An antibody Fv against a DUF2187 domain-containing protein

Let's begin with a phenylalanine that sits in a loop, right next to an aspartate. It belongs to our target, a DUF2187 domain-containing protein from Bacillales, and the site around it combines acidic loops with largely hydrophobic strands.

Here is the target: MSVNEFFDWKINLDDELYAVIDEKARKMVVMGDFMELTAVLWLDRNDVLQLKPTWDCVISIDDATKQITIRSAASLNMKEEC

And here is the starting antibody Fv: VH: DVQLVESGGGLVQPGGSRKLSCAASGFTFSNFAMHWVRQAPEMGLEWVAYIRKQGKKKYYGDTVKGRFTISRDNPKNTLFLQMTSLRSEDTAMYYCARLSAFEIEGVTDRPYWGQGTSVTVSS VL: NIMLTQSPSSLAVSAGERVTMSCKSTQSLLYERTGYNGLAWYQQKPGQSPKLLIYWASNRASGVPDRFTGSGSGTDFTLTINSVQPEDLAVYYCHQSYNLFTFGGGTKLEIK

Computed backbone of the complex, before any changes:
């Protein structure tokens, strides 16, 4: 699982996922293997993290460590938790 | 600037082997899956192989499965294609590619192709 | 395995004419949860690497002229060029990324 940084957050992605970050737009797009959109994350004007997951992912947020883990539902043998 | 530069092509005899390399720069290579795509002279594009960002999963086209191996050396920003049991129909231009494209709310990605390296399988 | 069949294999038209070409898939390319299709169109001019025109069946890539329009969903897809220009001489490929990766056989467009 690779680690990316998105402002103060550390982003942990499953092996099949990657992210493209636009720091000026304060947004991150997470994509899967087959060019499947998985999630969009952004910071709003109050620096609050927002996210819009698809059906194909599980997102875990750890506020204490400022970490977000995004996993493919297929790697967890389920595609219904987002 | 994103650059992908292939090398290692050339003339090889049927049944022979050859290892192609692709040097990547201008992006964090270890964060992206990579492809090999080929195009025989006067023919269409054919996807050859795919490797995930950490090399933990690989997929192959049916025409090369069992004969070609895709691999990567992330510390050296290098993608490889090991070809064995080469046949005349493997004669092609071989492209290294990062195939991703989208535009969502201003965030964009686009595909990048190398210039290709030519492999000719001939007696 | 998903196969893509493009038609016609080639055509020649005069500049300013409208062109349509087809890509048909043996399986649906529709991601039901997002509504996107894992289908792209590439343009390859003589001596050049392929250039992306359309992603997710109908989205124009950055810098692609308005005359290029992608349409279709599921198994049937169309690329349309509304007013063909001389620089559109190329082979056009569809490409699926829904399950593994497959290129169609291409449609060669010539300008009279």
């Amino acid at each position: 699982m690779s680690v990316n940084e998105f402002f103060d957050w550390k982003i942990n992605l499953d092996d099949e996922l990657y992210a493209v970050i636009d720091e000026k737009a304060r947004k991150m797009v997470v994509m899967g293997d087959f060019m499947e959109l998985t999630a969009v994350l952004w910071l709003d004007r109050n620096d609050v993290l927002q996210l819009k997951p698809t059906w194909d992912c599980v997102i875990s947020i750890d506020d204490a460590t400022k970490q977000i883990t995004i996993r493919s539902a297929a790697s967890l043998n389920m595609k219904e938790e987002c | 600037d994103v650059q992908l530069v292939e090398s290692g092509g050339g003339l090889v005899q049927p049944g022979g082997s050859r290892k192609l390399s692709c040097a990547a720069s201008g992006f964090t290579f270890s964060n992206f899956a990579m492809h090999w795509v080929r195009q025989a002279p006067e023919m269409g594009l054919e996807w050859v192989a795919y490797i995930r960002k950490q090399g933990k999963k690989k997929y192959y086209g049916d025409t090369v499965k069992g004969r070609f191996t895709i691999s990567r050396d992330n510390p050296k920003n290098t993608l490889f294609l090991q070809m064995t049991s080469l046949r005349s129909e493997d004669t092609a231009m071989y492209y290294c590619a990062r195939l991703s494209a989208f535009e969502i709310e201003g965030v964009t990605d686009r595909p990048y192709w190398g210039q290709g390296t030519s492999v000719t399988v001939s007696s | 395995n998903i196969m893509l069949t493009q038609s016609p294999s080639s055509l020649a038209v005069s500049a300013g004419e409208r062109v349509t070409m087809s890509c048909k898939s043996t399986q649906s390319l529709l991601y039901e949860r997002t509504g996107y299709n894992g289908l792209a169109w590439y343009q390859q001019k003589p001596g050049q690497s392929p250039k992306l025109l359309i992603y997710w069946a109908s989205n124009r890539a950055s810098g692609v002229p308005d005359r290029f329009t992608g349409s279709g969903s599921g198994t049937d897809f169309t690329l349309t060029i509304n007013s063909v220009q001389p620089e559109d001489l190329a082979v056009y490929y569809c490409h699926q990324s829904y399950n593994l990766f497959t290129f169609g056989g291409g449609t060669k467009l010539e300008i009279k």

Numbering runs sequentially along each chain. Antibody residues are labelled heavy or light, and all others are the target's. Every structure and binding effect here is computed, not measured.

Our first mutant changes light Tyr31 to Asn and light Arg33 to Lys, both in CDR-L1. The tyrosine rests against target Glu36, while the arginine touches Trp55 and forms a salt bridge with Asp56. When we examine binding, the prediction is about level with the starting design. The asparagine hydrogen-bonds to Glu36, and the lysine keeps Trp55 but loses Asp56. Gain and loss may cancel, and we keep neither change.

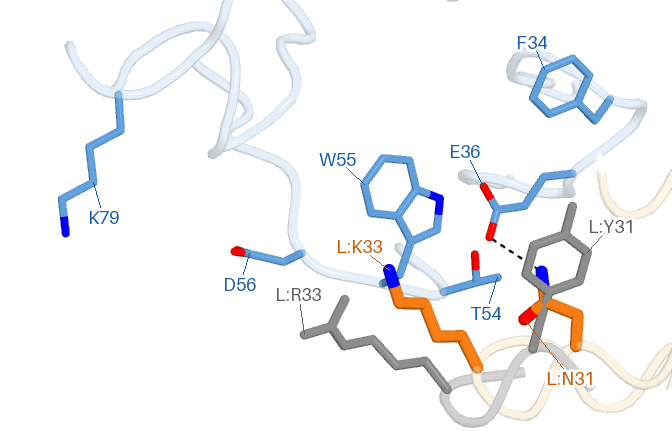
Light Tyr31 to Asn and light Arg33 to Lys, with old side chains in gray, new ones in orange, and target residues including Glu36, Trp55 and Asp56 in blue. Dashes in these pictures mark polar contacts in a single prediction; some don't hold up in repeat predictions, and the text doesn't count them.

Now we change light Tyr31, which lies against Glu36, to Arg. Taken on its own, this change is predicted to favor binding. The arginine still touches Glu36 and adds a salt bridge to it, so matching charge is the likely reason. This becomes the best design so far.

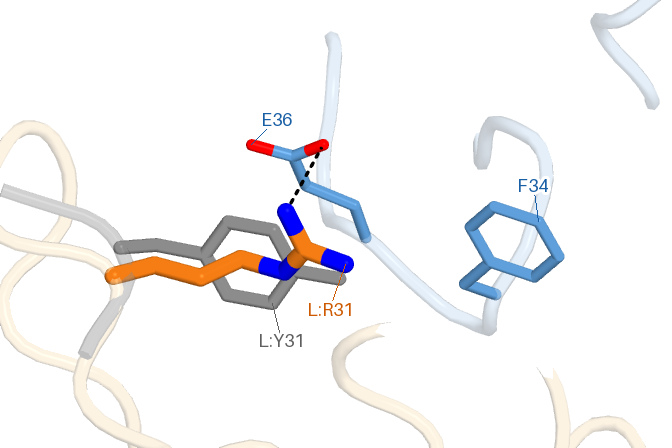
Light Tyr31 to Arg, with target Phe34 and Glu36.

In CDR-L3, light Phe101 touches target Phe34 and Met35. If we change it to Val, the complex is expected to be about as stable as before. The valine reaches only Phe34, while light Trp56 picks up Met35. A smaller hydrophobic group seems adequate, but the phenylalanine stays.

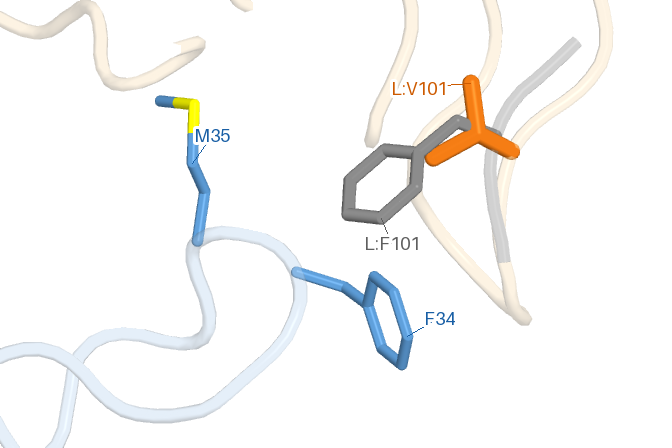
Light Phe101 to Val, with target Phe34 and Met35.

The next mutant changes heavy Phe102 to Met and light Ser97 to Met. The ring, in CDR-H3, lies across target Val20, Val29 and Met31, and the serine touches Phe34 and Met35. The prediction: a poorer binder than the best design so far. Heavy Met102 misses Met31, light Met97 misses Phe34, and heavy Ser100 loses its hydrogen bond to Tyr18. A flexible chain may cover the strands less well than a ring, though either change could be responsible.

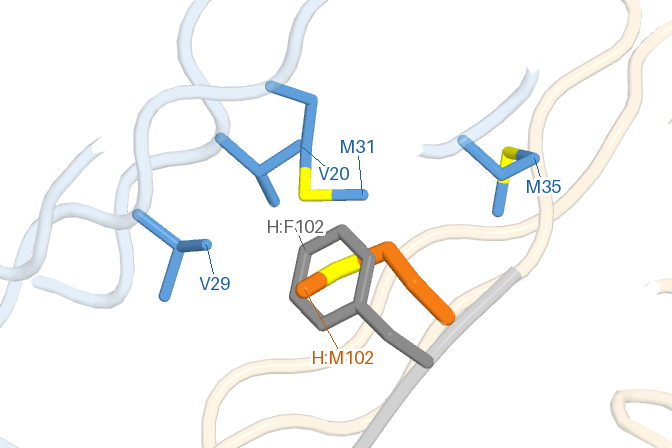
Heavy Phe102 to Met, with target Val20, Val29 and Met31.

Now take heavy Phe102 to Leu, heavy Glu105 to Tyr and light Ser97 to Pro. The phenylalanine and serine have the contacts just described, and the glutamate pairs with target Lys27. What this mutant does to predicted binding is reduce it sharply. The leucine reaches only Met31, the proline only Met35, and the tyrosine holds Lys27 only through a backbone hydrogen bond. Heavy Ser100 also leaves Tyr18. Lost hydrophobic cover and a lost charge pair probably add up.

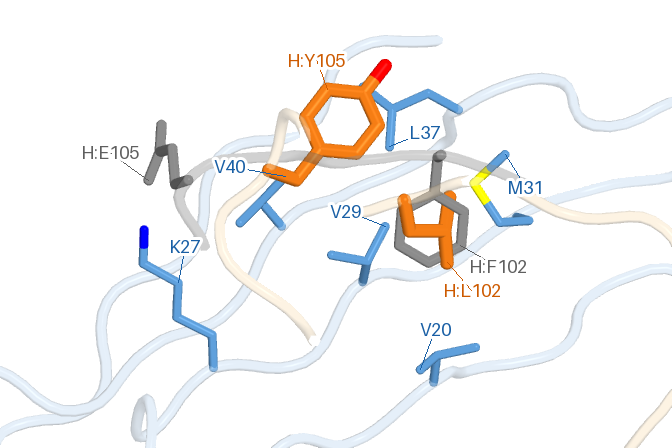
Heavy Phe102 to Leu and heavy Glu105 to Tyr, with target Val20, Lys27, Val29 and Met31.

Over in CDR-H2, we change heavy Tyr50 to Asp and heavy Arg52 to Leu. The tyrosine hydrogen-bonds to target Asp33, and the arginine forms salt bridges with Asp15, Glu16 and Asp33. Together, the changes reduce predicted affinity. The leucine touches those acids without balancing their charge, and the new aspartate finds no lasting partner. Making the antibody more negative beside acidic loops is the likely problem.

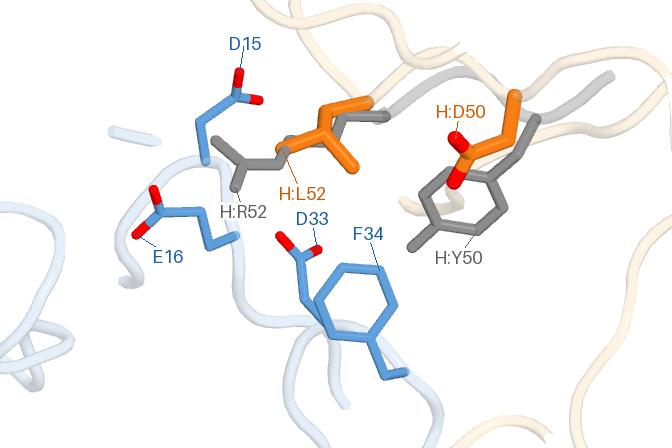
Heavy Tyr50 to Asp and heavy Arg52 to Leu, with target Asp15, Glu16 and Asp33.

Next is heavy Glu105 to Asp. The glutamate holds target Lys27 by a salt bridge and a backbone hydrogen bond. Here computed binding comes out roughly equal to the best design so far. The aspartate drops the hydrogen bond but keeps the salt bridge, suggesting that either acid can serve. We stay with glutamate.

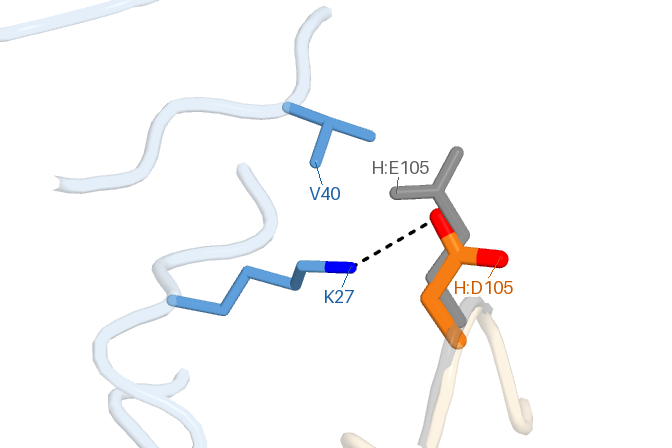
Heavy Glu105 to Asp, with target Lys27 and Val40.

Consider heavy Gln54 to Glu with heavy Ile104 to Val. The glutamine's backbone hydrogen-bonds to target Asp15, and the isoleucine touches Val29. Taken as a pair, these appear to favor binding in the model. The glutamate adds a hydrogen bond to the backbone of Met1, the valine reaches Leu37 as well as Val29, and heavy Lys53 gains a bond to the backbone of Leu13. These gains seem to outweigh placing a negative charge near Asp15. We can't divide the credit, and both changes go forward.

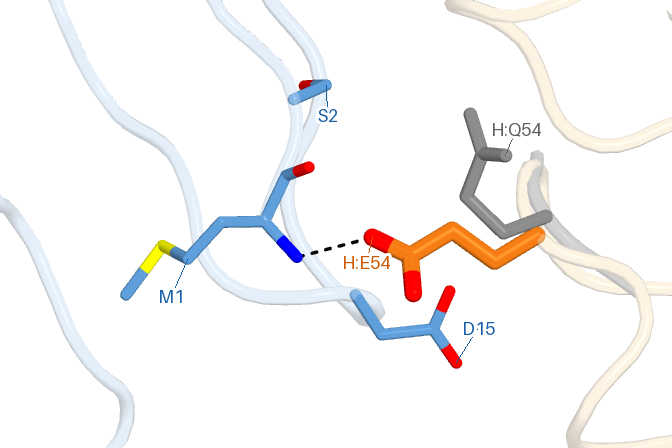
Heavy Gln54 to Glu, with target Met1, Ser2 and Asp15.

The next mutant combines heavy Glu105 to Gly, light Arg33 to Ile and light Trp56 to Phe. The glutamate pairs with target Lys27, the arginine touches Trp55, and the light-chain tryptophan, in CDR-L2, lies against Met31 and Leu37. With these changes, the complex is expected to be far less stable. No reliable binding arrangement emerges, so we have no new contacts to read. Removing a salt bridge while shrinking a large ring may simply take away too much.

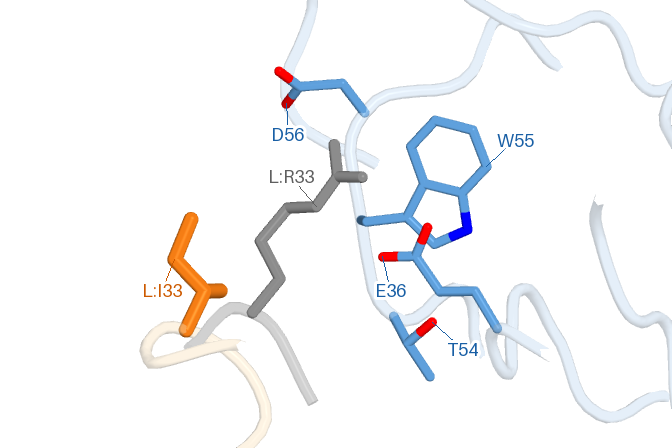
Light Arg33 to Ile, laid onto the earlier design's pose, with target Glu36, Thr54, Trp55 and Asp56.

Now we change heavy Tyr50 to Phe, heavy Ala101 to Gly and heavy Thr108 to Ile. The tyrosine hydrogen-bonds to target Asp33, while the alanine only grazes Met35 and the threonine Val20. The prediction: a better binder than the best design so far. The phenylalanine stays against Asp33 without the hydrogen bond, and the other two remain marginal. Elsewhere, heavy Glu105 gains Val40 and light Trp56 gains Met35, but the losses include heavy Arg52's salt bridge to Asp15. The contacts don't clearly explain this result. All three changes go forward.

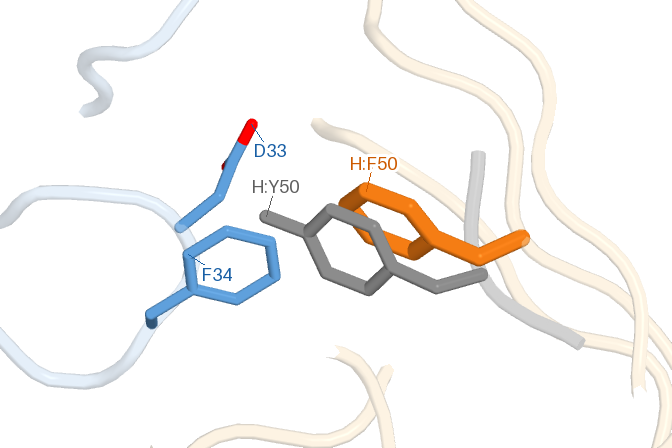
Heavy Tyr50 to Phe, with target Asp33 and Phe34.

Then come heavy Ser30 to Arg, heavy Lys53 to Arg and heavy Ser100 to Thr. Heavy Ser30 just brushes target Ser2, the lysine hydrogen-bonds to Ser2 and the backbones of Leu13, Asp14 and Leu17, and heavy Ser100 bonds to Tyr18. The effect on modelled binding is to reduce it. Heavy Arg30 finds no steady partner, heavy Arg53 preserves the lysine's hydrogen bonds, and the threonine touches Tyr18 without bonding to it. That missing bond is a plausible cause, though it isn't isolated.

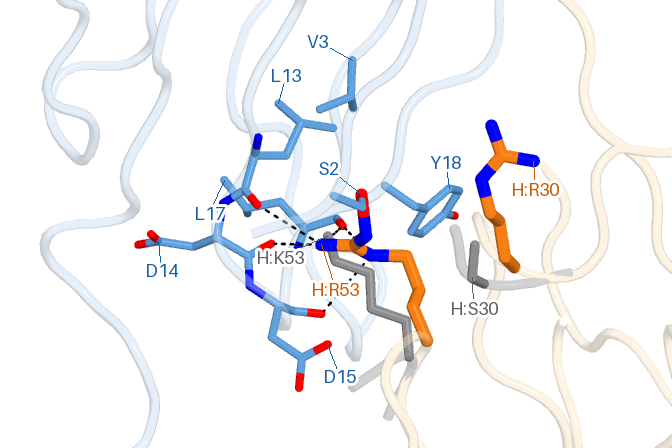
Heavy Ser30 to Arg and heavy Lys53 to Arg, with target Ser2, Leu13, Asp14, Asp15 and Leu17.

Next we change heavy Gly101 to Trp and light Trp56 to Phe. The glycine hardly meets target Met35, whereas light Trp56 touches Met31, Met35 and Leu37 and hydrogen-bonds to the Met35 backbone. These changes greatly reduce predicted affinity. The new tryptophan does settle against Met35, but the phenylalanine keeps only a glancing contact there. It is smaller and has no ring NH to donate, which may explain the loss, although added bulk on the heavy chain could contribute.

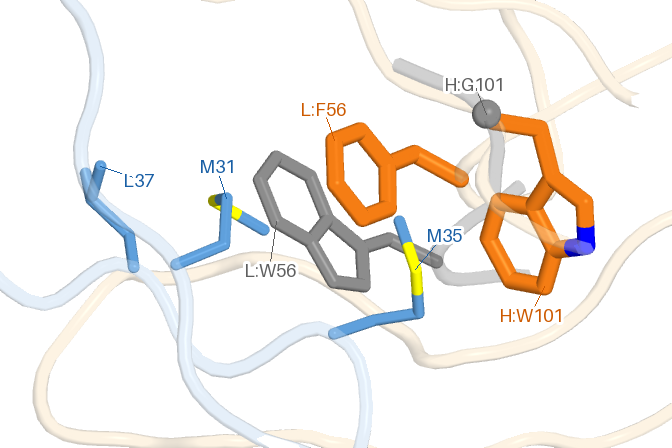
Heavy Gly101 to Trp and light Trp56 to Phe, with target Met31, Met35 and Leu37.

Heavy Gly106 lies just within reach of target Asp22, and we change it to Asp. When we examine binding, the computed result is a loss against the best design so far. The aspartate only skims Asp22 and Lys27, so the contacts say little. Perhaps Asp22 repels it, or the loop needs glycine's flexibility.

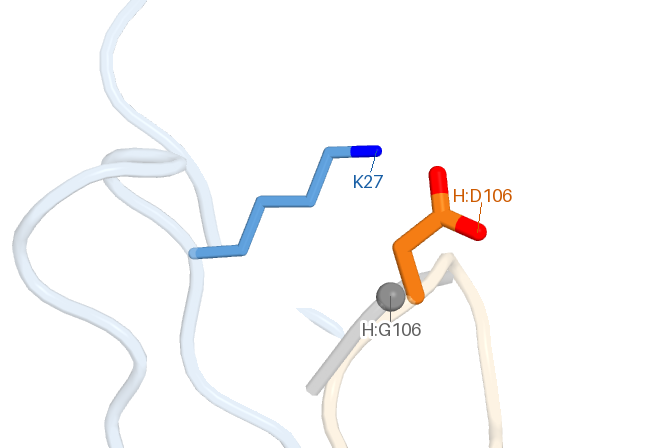
Heavy Gly106 to Asp, with target Lys27.

Now take heavy Glu54 to Asp and heavy Phe102 to Asp. The glutamate hydrogen-bonds with target Met1 and Asp15, and the ring covers Val20, Val29 and Met31. Taken together, the changes are predicted to disfavor binding strongly. Heavy Asp54 loses those bonds yet stays near the like charge of Asp15, heavy Asp102 holds nothing steadily, and the antibody shifts on the target. A charge facing hydrophobic strands is probably costly, though both changes may matter.

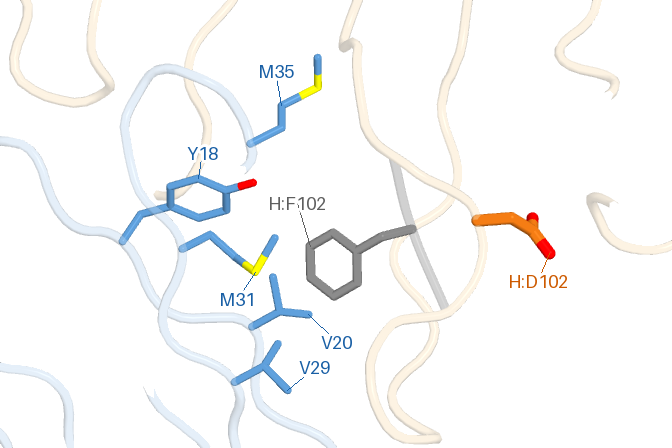
Heavy Phe102 to Asp, with target Val20, Val29 and Met31.

Heavy Asp109 leans on target Val20. If it becomes Asn, the complex is expected to be less stable. The asparagine still touches Val20, and in another loop heavy Lys53 loses its bond to Leu13. The local contacts offer no explanation, but the charge might help shape CDR-H3.

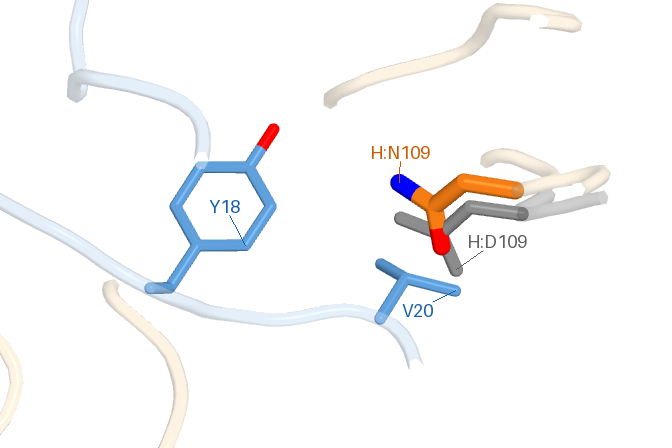
Heavy Asp109 to Asn, with target Tyr18 and Val20.

We return to light Phe101, resting against target Phe34, and change it to Tyr. The prediction: a poorer binder than the best design so far. The ring still meets Phe34, while heavy Lys53 again loses its bond to Leu13. Since valine was tolerated earlier, the trouble may be a polar hydroxyl in a hydrophobic spot.

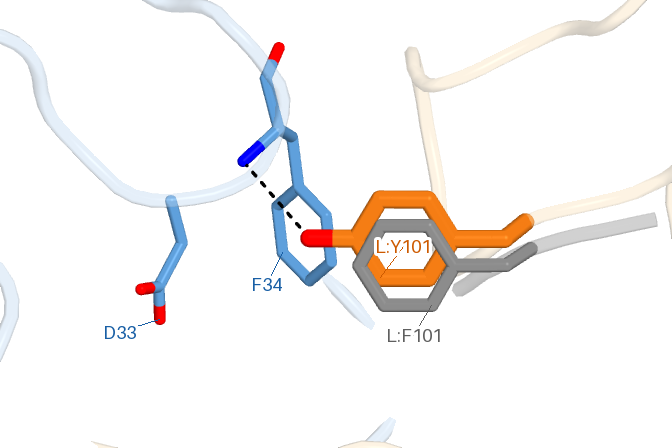
Light Phe101 to Tyr, with target Asp33 and Phe34.

So the best design overall carries light Tyr31 to Arg and, on the heavy chain, Tyr50 to Phe, Gln54 to Glu, Ala101 to Gly, Ile104 to Val and Thr108 to Ile. It is predicted to bind far better than the start, and its interface is modelled with confidence.

Here is its sequence: VH: DVQLVESGGGLVQPGGSRKLSCAASGFTFSNFAMHWVRQAPEMGLEWVAFIRKEGKKKYYGDTVKGRFTISRDNPKNTLFLQMTSLRSEDTAMYYCARLSGFEVEGVIDRPYWGQGTSVTVSS VL: NIMLTQSPSSLAVSAGERVTMSCKSTQSLLRERTGYNGLAWYQQKPGQSPKLLIYWASNRASGVPDRFTGSGSGTDFTLTINSVQPEDLAVYYCHQSYNLFTFGGGTKLEIK

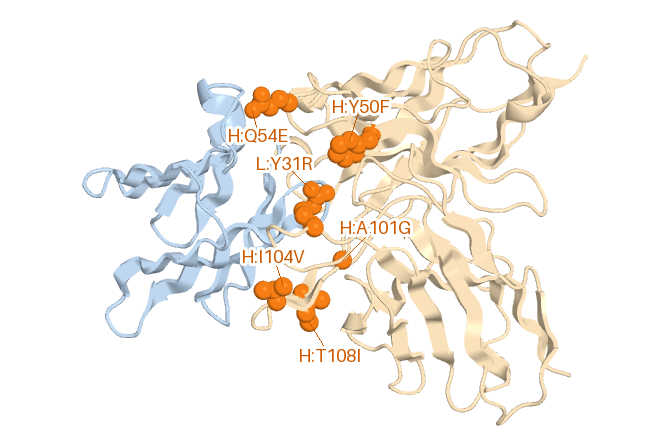
The whole final complex, with the target in pale blue, the antibody in pale orange, and side chains that differ from the start as orange spheres.

What, then, does this target want? Over its hydrophobic strands, the predictions favor large aromatics: heavy Phe102 across Val20, Val29 and Met31, and light Trp56 against Met31, Met35 and Leu37, although neither was changed alone. Heavy Val104 and heavy Val107 fill out that surface. Against target Phe34, they favor a nonpolar side chain at light position 101.

Around that core, they favor matching charges: light Arg31 for Glu36, the clearest single gain, heavy Arg52 for the acidic loops, and either acid at heavy position 105 for Lys27. The favored design also keeps hydrogen bonds from heavy Lys53 and heavy Glu54 to the target backbone, and from heavy Ser100 to Tyr18.

And they argue against shrinking heavy Phe102 or light Trp56, putting aspartate at heavy positions 50, 102 or 106, neutralizing heavy Asp109, or adding a hydroxyl to light Phe101, beside the target phenylalanine where we began.